User: The target is acyl-coenzyme A thioesterase THEM4 from Mycobacteriales.

Target sequence: MVSEVVCPPEEEGGPDVAHGGWTASVMDELVGHTLVLRNELAVTGTLTVKFVKPVPVGWDLVGRAWITAREGRKVFVSATLELKSSGAILASADAVMVKRPADHFTDHYRWLEEQ

Starting antibody Fv: VH: EVQLVESGGGLVQPGGSLRLSCAASGFLLMFYAMNWVRQAPGKGLEWVGEIDTSKYNYTTHYAESVKGRFTISRDDSKNSLYLQMNSLKTEDTAVYYCARLAQKGLFRFLDDYKNAPWGQGTTVTVSS VL: DIVMTQTPLSLSVTPGQPASISCKSSQSLVKRYGFTYLNWVLQKPGQSPQRLIYEVSKRASGVPDRFSGSGSGTDFTLKISRVEAEDVGVYYCMQSLGLTTFGQGTKLEIK

Predicted structure:
């Protein structure tokens, strides 16, 4: 799975550098969309993000993600965020995605009502 | 295989109503904004409207020519999109397509763009 | 609404010759950060529309490399390097920056 993305100015964390939270949210979106493309409903169980280099605001970036393994309802997904111009890796992530049945969100609302 | 199939077209008199359906297969509708596009006989493509995902509270937008008369809805549990057409006019005569058009927002997921489907169309004829 | 204007509206081409279609938008299709919301759609005779080009220049799945898109801002071009019989149909530019709008269409015919 390949995506193009640009860090918007409002997500700046330092001078012309993306906030780490924005980068992490991008990595979560990349890993999740890998399963969307396969018609698999899943939620993030774990997400580990490695911040390799500062992510520049306003530069063209490429996100890549791929499935590395499957184990029951668990799907293991890796991702990278790269500069489009050079291919330099700015961040990487490893995730455990947990497949859910179509009624997963119904269970969430029921749990909230019981709290 | 990613596929959209429209149904529910037919002959209807001016002032009448008709409900179109669009069945999606090969992808989960719940993740995508969906669109209706129409084409009058011998004419070009005209966007009719859009409906967003549950994440955006199913927000709809319509072309001015149909606003107030047409209603788009979706049932993600049935992987289906709908178009309710009321107060039909002769100028509403067209082939109606459902389509997954361009993704808006921060990301450009290339696979979504490469394989964005159009349906086969269903014909609506509004005539006396 | 963003108005999309195509020229020519009709084009007749000898097989093997190039073709070029222009599309102009009433405002820039670049949203913040350099993304351009310009697409091309082809409708072959008797068929439903199909995506041809997305984001100005990127080919959809199964689209031959004789199709190329270019342009920026408000001015865009679709080129076919060598027209083939199966290329006949109506070509639409389409923007998705605002509420979706289409150009008028360009009918491509073989001489």
């Amino acid at each position: 799975m390949v995506s193009e993305v640009v860090c918007p100015p409002e997500e700046e964390g330092g001078p012309d550098v993306a906030h780490g939270g924005w980068t992490a949210s991008v990595m979560d979106e990349l890993v999740g969309h890998t399963l969307v493309l396969r018609n698999e409903l899943a939620v993030t169980g774990t997400l580990t993000v490695k911040f390799v280099k500062p992510v520049p605001v306003g530069w063209d970036l490429v996100g890549r993600a791929w499935i590395t393994a499957r184990e029951g309802r668990k799907v293991f997904v890796s991702a990278t965020l790269e500069l489009k111009s050079s291919g330099a890796i700015l961040a990487s992530a490893d995730a455990v995605m947990v497949k859910r049945p179509a009624d997963h969100f119904t269970d969430h609302y029921r749990w909230l009502e019981e709290q | 295989e990613v596929q959209l199939v429209e149904s529910g077209g037919g002959l209807v008199q001016p002032g009448g109503s008709l409900r179109l359906s669009c069945a999606a297969s090969g992808f989960l509708l719940m993740f995508y904004a969906m669109n209706w596009v129409r084409q009058a006989p011998g004419k070009g493509l005209e966007w009719v409207g859009e409906i967003d995902t549950s994440k955006y509270n199913y927000t709809t937008h319509y072309a001015e020519s149909v606003k107030g008369r047409f209603t788009i809805s979706r049932d993600d549990s049935k992987n289906s999109l709908y178009l309710q057409m009321n107060s039909l006019k002769t100028e509403d005569t067209a082939v109606y397509y459902c389509a997954r058009l361009a993704q808006k927002g921060l990301f450009r997921f290339l696979d979504d763009y490469k394989n964005a489907p159009w349906g086969q169309g269903t014909t609506v004829t509004v005539s006396s | 609404d963003i108005v999309m204007t195509q020229t020519p509206l009709s084009l007749s081409v000898t097989p093997g010759q190039p073709a070029s279609i222009s599309c102009k938008s009433s405002q820039s299709l670049v949203k913040r950060y350099g993304f351009t919301y310009l697409n091309w759609v082809l409708q072959k005779p008797g068929q439903s529309p199909q995506r041809l080009i997305y984001e100005v220049s990127k080919r959809a799945s199964g689209v031959p490399d004789r199709f190329s898109g270019s342009g920026s801002g408000t001015d865009f071009t679709l080129k076919i390097s060598r027209v083939e019989a199966e290329d006949v149909g109506v070509y639409y530019c389409m923007q998705s920056l605002g509420l979706t709008t289409f150009g008028q269409g360009t009918k491509l015919e073989i001489k």

Advisor: All structures and binding changes here are computed predictions, not measurements.

User: With H: and L: marking the sequentially numbered antibody chains, and target residues unprefixed, is H:F107Y a stronger or weaker candidate?

Advisor: Weaker, the prediction suggests. In CDR-H3, H:F107 rests against V5 and the helical residues V26, E29 and L30. Tyrosine keeps all but L30. Its hydroxyl may be too bulky or polar for this largely hydrophobic patch.

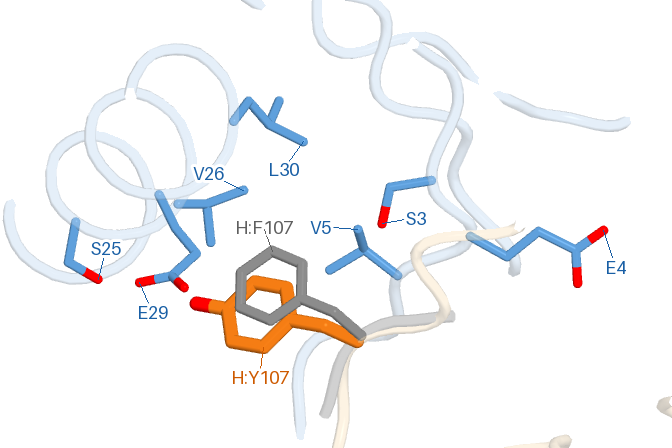
H:F107Y near V5, V26, E29 and L30, with the old side chain gray, the new one orange and target residues blue. Throughout, dashed lines are the polar contacts of just the one model drawn; a bond that most other predictions lack is treated as absent in the text.

User: Does H:L28Y+L:R32L weaken or strengthen the grip?

Advisor: Neither; the modelled grip is essentially unchanged. In CDR-H1, H:Y28 still touches N39 and reaches L41, but lacks leucine's backbone hydrogen bond to N39. Nearby, H:M30 gains F105 and H:F31 gains L41, while H:L110 leaves V2. Neither residue at L:32 steadily touches the target. The starting design remains the incumbent, the best so far.

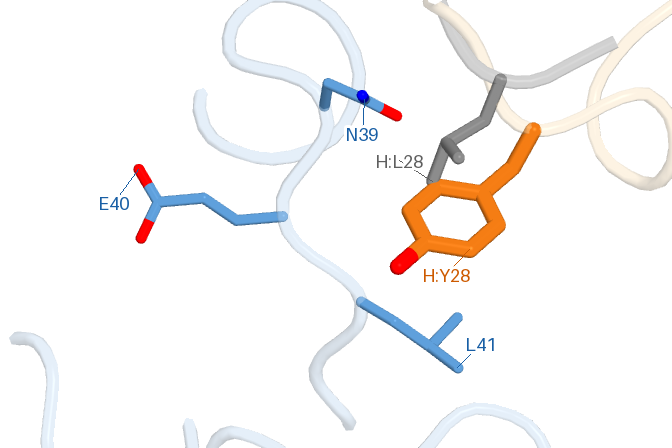
H:L28Y beside N39, E40 and L41.

User: What is the expected effect of H:F107I?

Advisor: It is expected to enhance binding, and this mutant becomes the incumbent. Like tyrosine, isoleucine keeps V5, V26 and E29 without L30, so losing L30 cannot explain both outcomes. A compact, branched hydrophobe may simply fit better. CDR-H1 also gains packing against L41 and H33, although backbone hydrogen bonds from H:G26 to N39 and H:R108 to S3 disappear.

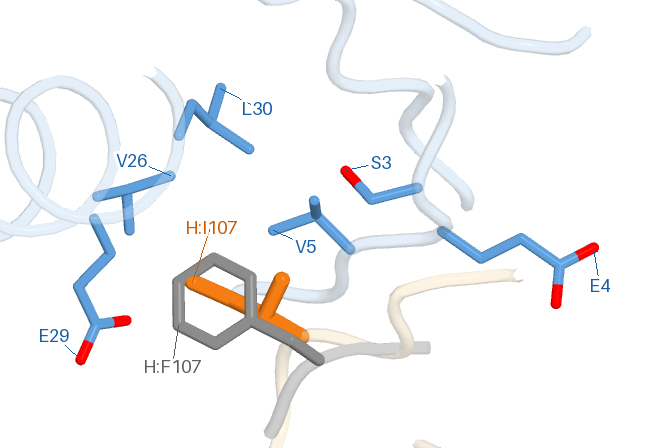
H:F107I among V5, V26, E29 and L30.

User: What's the likely effect of H:L110G?

Advisor: A large predicted loss in binding. H:L110 in CDR-H3 pairs its backbone with V2 in the target's first strand and packs against V2 and E4. Glycine holds none of these contacts, and the H:K55 salt bridge to E29 also goes. Backbone pairing probably needs a side chain here to steady it.

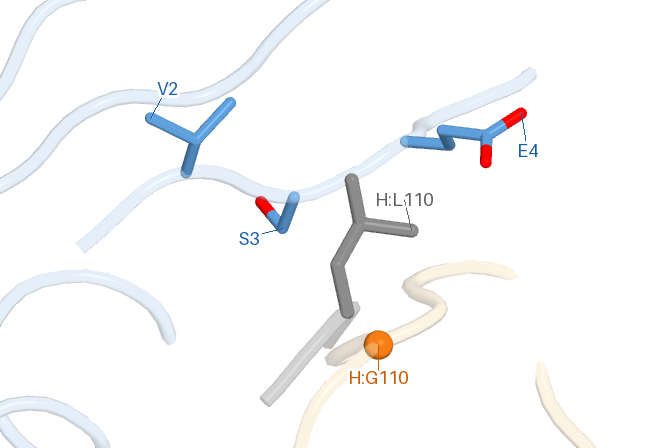
H:L110G alongside V2, S3 and E4.

User: Would L:Y33T make a stronger or weaker candidate?

Advisor: Weaker, as modelled. This CDR-L1 tyrosine reaches the target loop residues P9 and G58, whereas threonine touches only V6. The shorter side chain apparently cannot bridge those loops as the ring does.

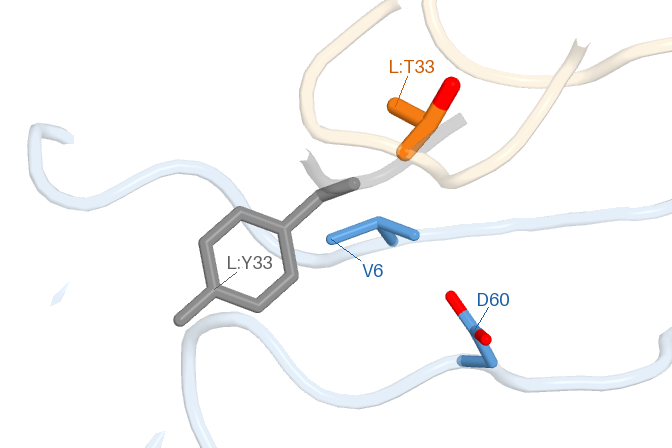
L:Y33T near V6 and D60, with the old binder overlaid on the new pose.

User: Does H:L106Y+H:D111E loosen or tighten the grip?

Advisor: It tightens the predicted grip greatly, making this the new incumbent. H:Y106 keeps leucine's backbone pairing with V6 and contact with P8, and extends to W22 and V26. H:E111 lies against L37 just as aspartate does, and H:G26 regains its bond to N39. The ring's broader hydrophobic reach is a plausible cause, but neither CDR-H3 mutation is tested alone.

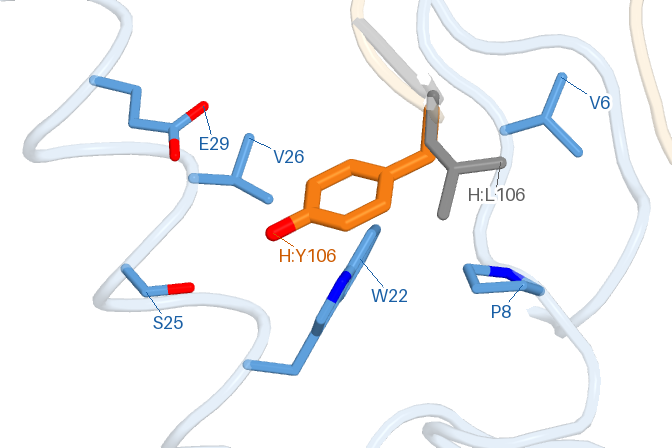
H:L106Y with V6, P8, W22 and V26.

User: What should I expect from H:S54K?

Advisor: Essentially no effect on binding is expected. This CDR-H2 serine has no lasting target contact, and lysine only grazes Y109, probably too lightly to matter. The incumbent keeps serine.

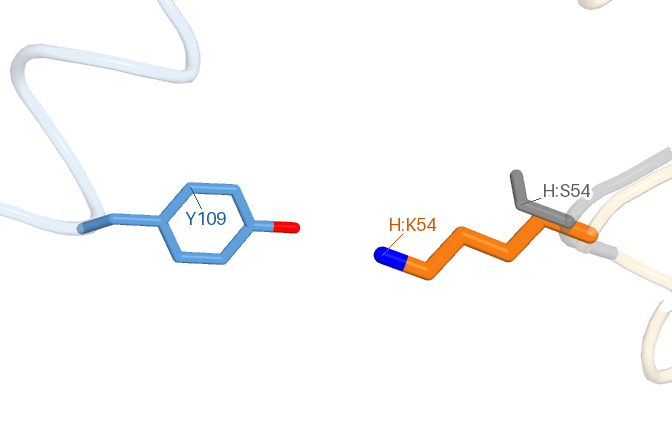
H:S54K near the target's Y109.

User: What is H:D112L likely to do?

Advisor: Binding is predicted to fall. H:D112 in CDR-H3 hydrogen-bonds to H33 on the target helix. Leucine cannot, and leans on L37 instead, while H:Y32 loses V36 and H:F109 loses L30. A polar partner for the histidine seems more useful here than extra hydrophobic surface.

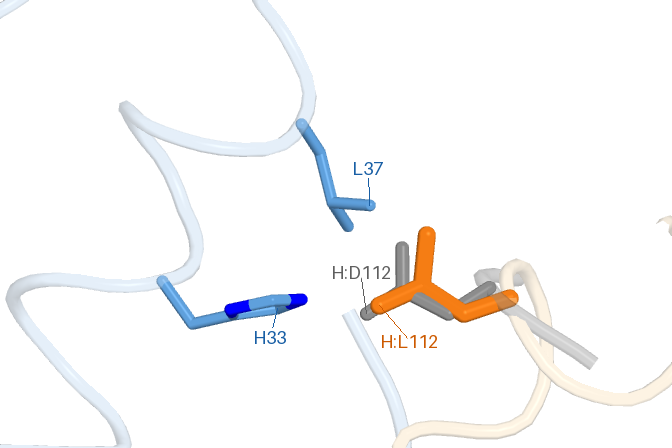
H:D112L beside H33 and L37.

User: Is the H:Y32M mutant stronger or weaker?

Advisor: Much weaker, by prediction. The CDR-H1 tyrosine sits against V36 on the helix, which methionine only brushes. New packing of H:F109 against E29 and H:D112 against H33 does not compensate. A rigid, flat ring may cover this surface better than a flexible chain.

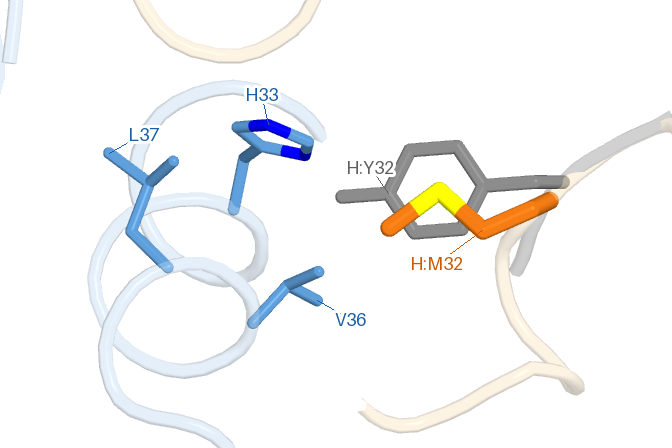
H:Y32M facing H33, V36 and L37.

User: Does H:R108G+H:F109Y weaken or strengthen the hold?

Advisor: It sharply weakens the computed hold. Glycine preserves the backbone pairing of H:108 with E4. H:Y109 retains M1, S3 and H33 but loses L30. Glycine may loosen CDR-H3, and the hydroxyl may sit poorly between strand and helix, but this mutant cannot separate those effects.

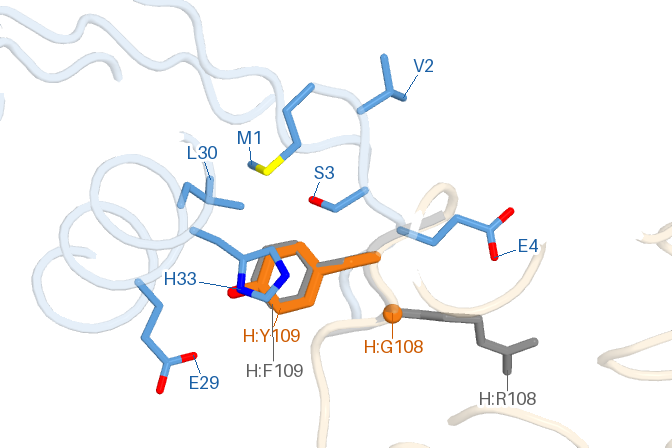
H:R108G+H:F109Y with M1, S3, E4, L30 and H33.

User: What is the expected effect of L:F35W+L:Y37E?

Advisor: Binding is expected to improve, and both CDR-L1 mutations join the incumbent. L:W35 touches E4, V5 and V6, as phenylalanine does, while L:37 has no steady target contact before or after. The H:G26 bond to N39 drops out. The larger ring might cover the strand more fully, but the contacts neither explain the gain nor assign it to one mutation.

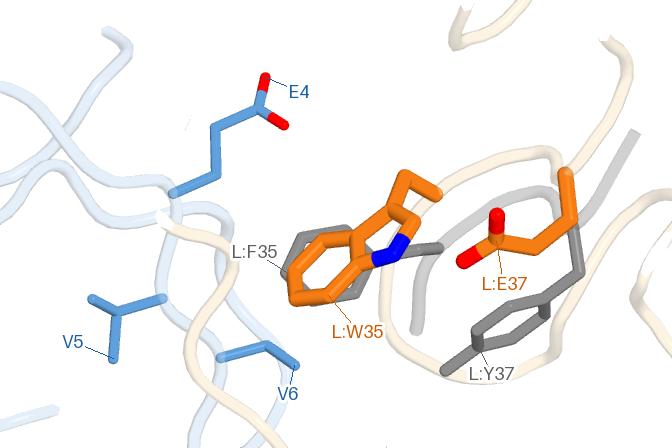
L:F35W+L:Y37E with E4, V5 and V6.

User: What's the likely effect of H:M30E?

Advisor: Likely no real change in predicted binding. This CDR-H1 position exchanges methionine's packing against F105 for a salt bridge with R100. The two interactions may be worth about the same, and the incumbent keeps methionine.

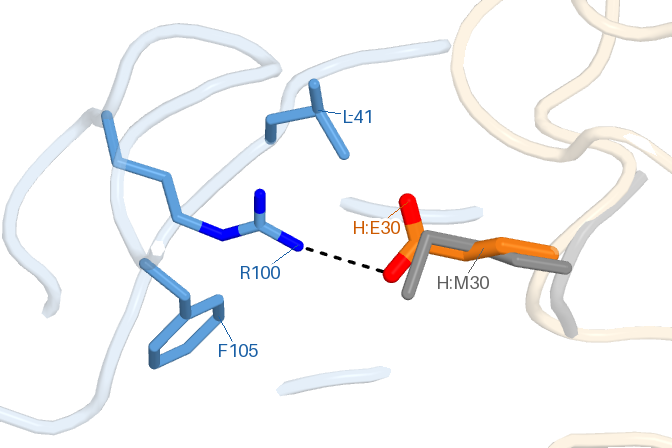
H:M30E near L41, R100 and F105.

User: Would H:F109L be a stronger or weaker candidate?

Advisor: Far weaker, the prediction indicates. Phenylalanine spans M1 and S3 on the strand and L30 and H33 on the helix. Leucine keeps M1 and H33 and picks up L37, but loses S3 and L30. CDR-H1 also loses packing against L41 and H33, and new polar contacts with N39 and E4 do not compensate. The ring probably fills a space that leucine cannot.

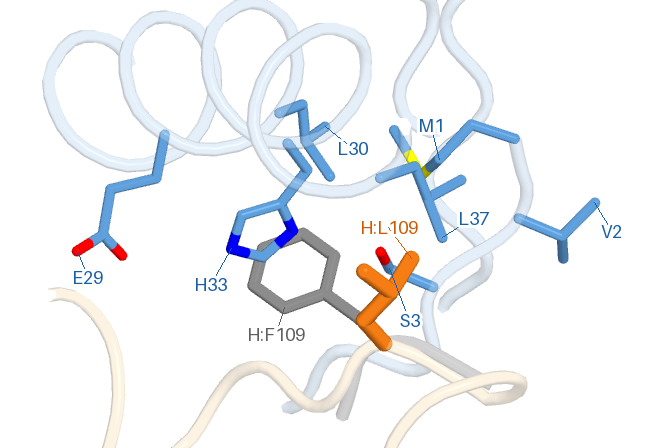
H:F109L among M1, S3, L30, H33 and L37.

User: Does H:F31Y+H:L110V change the grip?

Advisor: The modelled grip stays about the same, so the incumbent stands. H:Y31 keeps phenylalanine's contacts with V36 and L41. H:V110 gives up E4 but, unlike glycine, retains both packing and backbone pairing with V2. That suggests a smaller aliphatic side chain is enough to support the pairing.

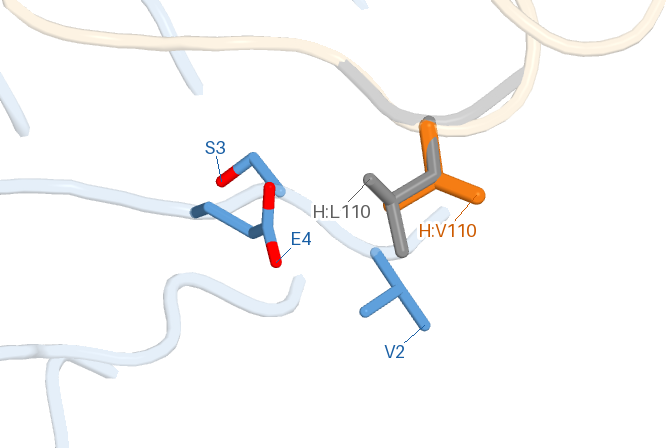
H:L110V alongside V2, S3 and E4.

User: What effect is expected from L:T100I?

Advisor: No appreciable effect on binding is expected, and it is not carried forward. Neither threonine nor isoleucine at this CDR-L3 position makes lasting contact with the target.

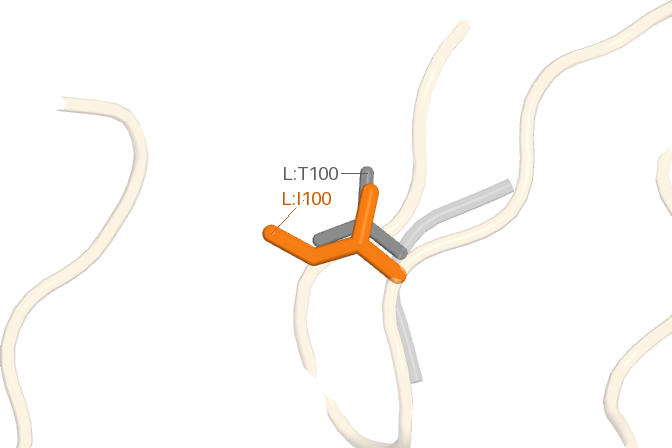
L:T100I, with no target residue close enough to draw.

User: What's the likely result of H:F109Y+H:A116L?

Advisor: A predicted loss in binding. H:Y109 again keeps M1, S3 and H33 and loses L30, this time adding a hydrogen bond to E29. H:116, also in CDR-H3, has no steady target contact either way. Elsewhere, H:L28 loses L41 and L:Y33 trades G58 for P8. Both mutants carrying H:F109Y fare worse, which casts suspicion on the hydroxyl without isolating it.

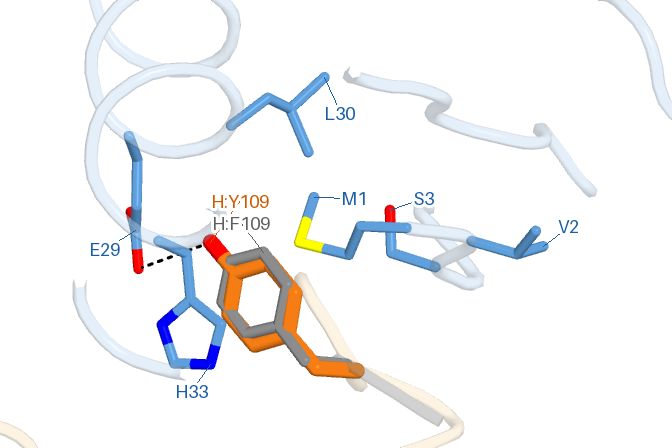
H:F109Y among M1, S3, E29, L30 and H33.

User: Which design is best overall?

Advisor: The incumbent carrying H:L106Y+H:F107I+H:D111E+L:F35W+L:Y37E. It is predicted to bind far better than the start, with a confidently modelled interface.

Its sequence: VH: EVQLVESGGGLVQPGGSLRLSCAASGFLLMFYAMNWVRQAPGKGLEWVGEIDTSKYNYTTHYAESVKGRFTISRDDSKNSLYLQMNSLKTEDTAVYYCARLAQKGYIRFLEDYKNAPWGQGTTVTVSS VL: DIVMTQTPLSLSVTPGQPASISCKSSQSLVKRYGWTELNWVLQKPGQSPQRLIYEVSKRASGVPDRFSGSGSGTDFTLKISRVEAEDVGVYYCMQSLGLTTFGQGTKLEIK

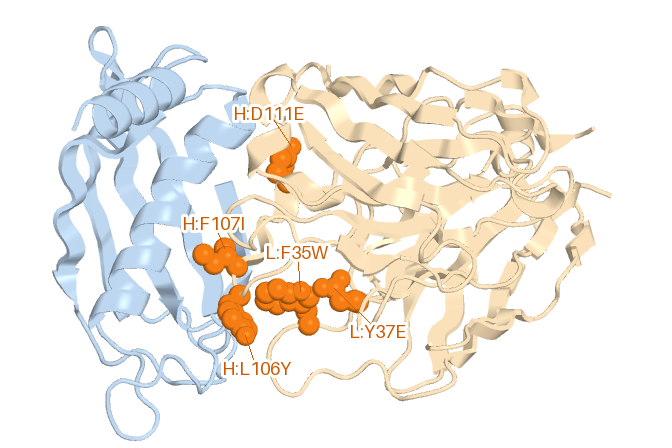
The final complex, with the target pale blue, the binder pale orange and side chains that differ from the start as orange spheres.

User: What does this target want from a binder?

Advisor: The predictions favor a CDR-H3 that pairs its backbone with V2, E4 and V6 while its side chains reach the neighboring helix. They prefer isoleucine to an aromatic ring at H:107, phenylalanine at H:109, an aliphatic residue such as leucine or valine at H:110, and aspartate at H:112 to bond with H33. Around that loop, they favor tyrosine at H:32 against V36 and at L:33 against P9 and G58.

H:Y106 with H:E111, and L:W35 with L:E37, are supported only as pairs. Each pair puts a larger ring near V6. In the final model H:Y106 touches V6 and P8 and hydrogen-bonds to E10, so its reach to W22 and V26 may not be essential.

Peripheral positions such as H:30, H:54 and L:100 tolerate the mutations tried without predicted benefit. The predictions argue against glycine in the paired stretch, hydroxyls at H:107 and probably H:109, leucine at H:112, and giving up the rings at H:32, H:109 or L:33.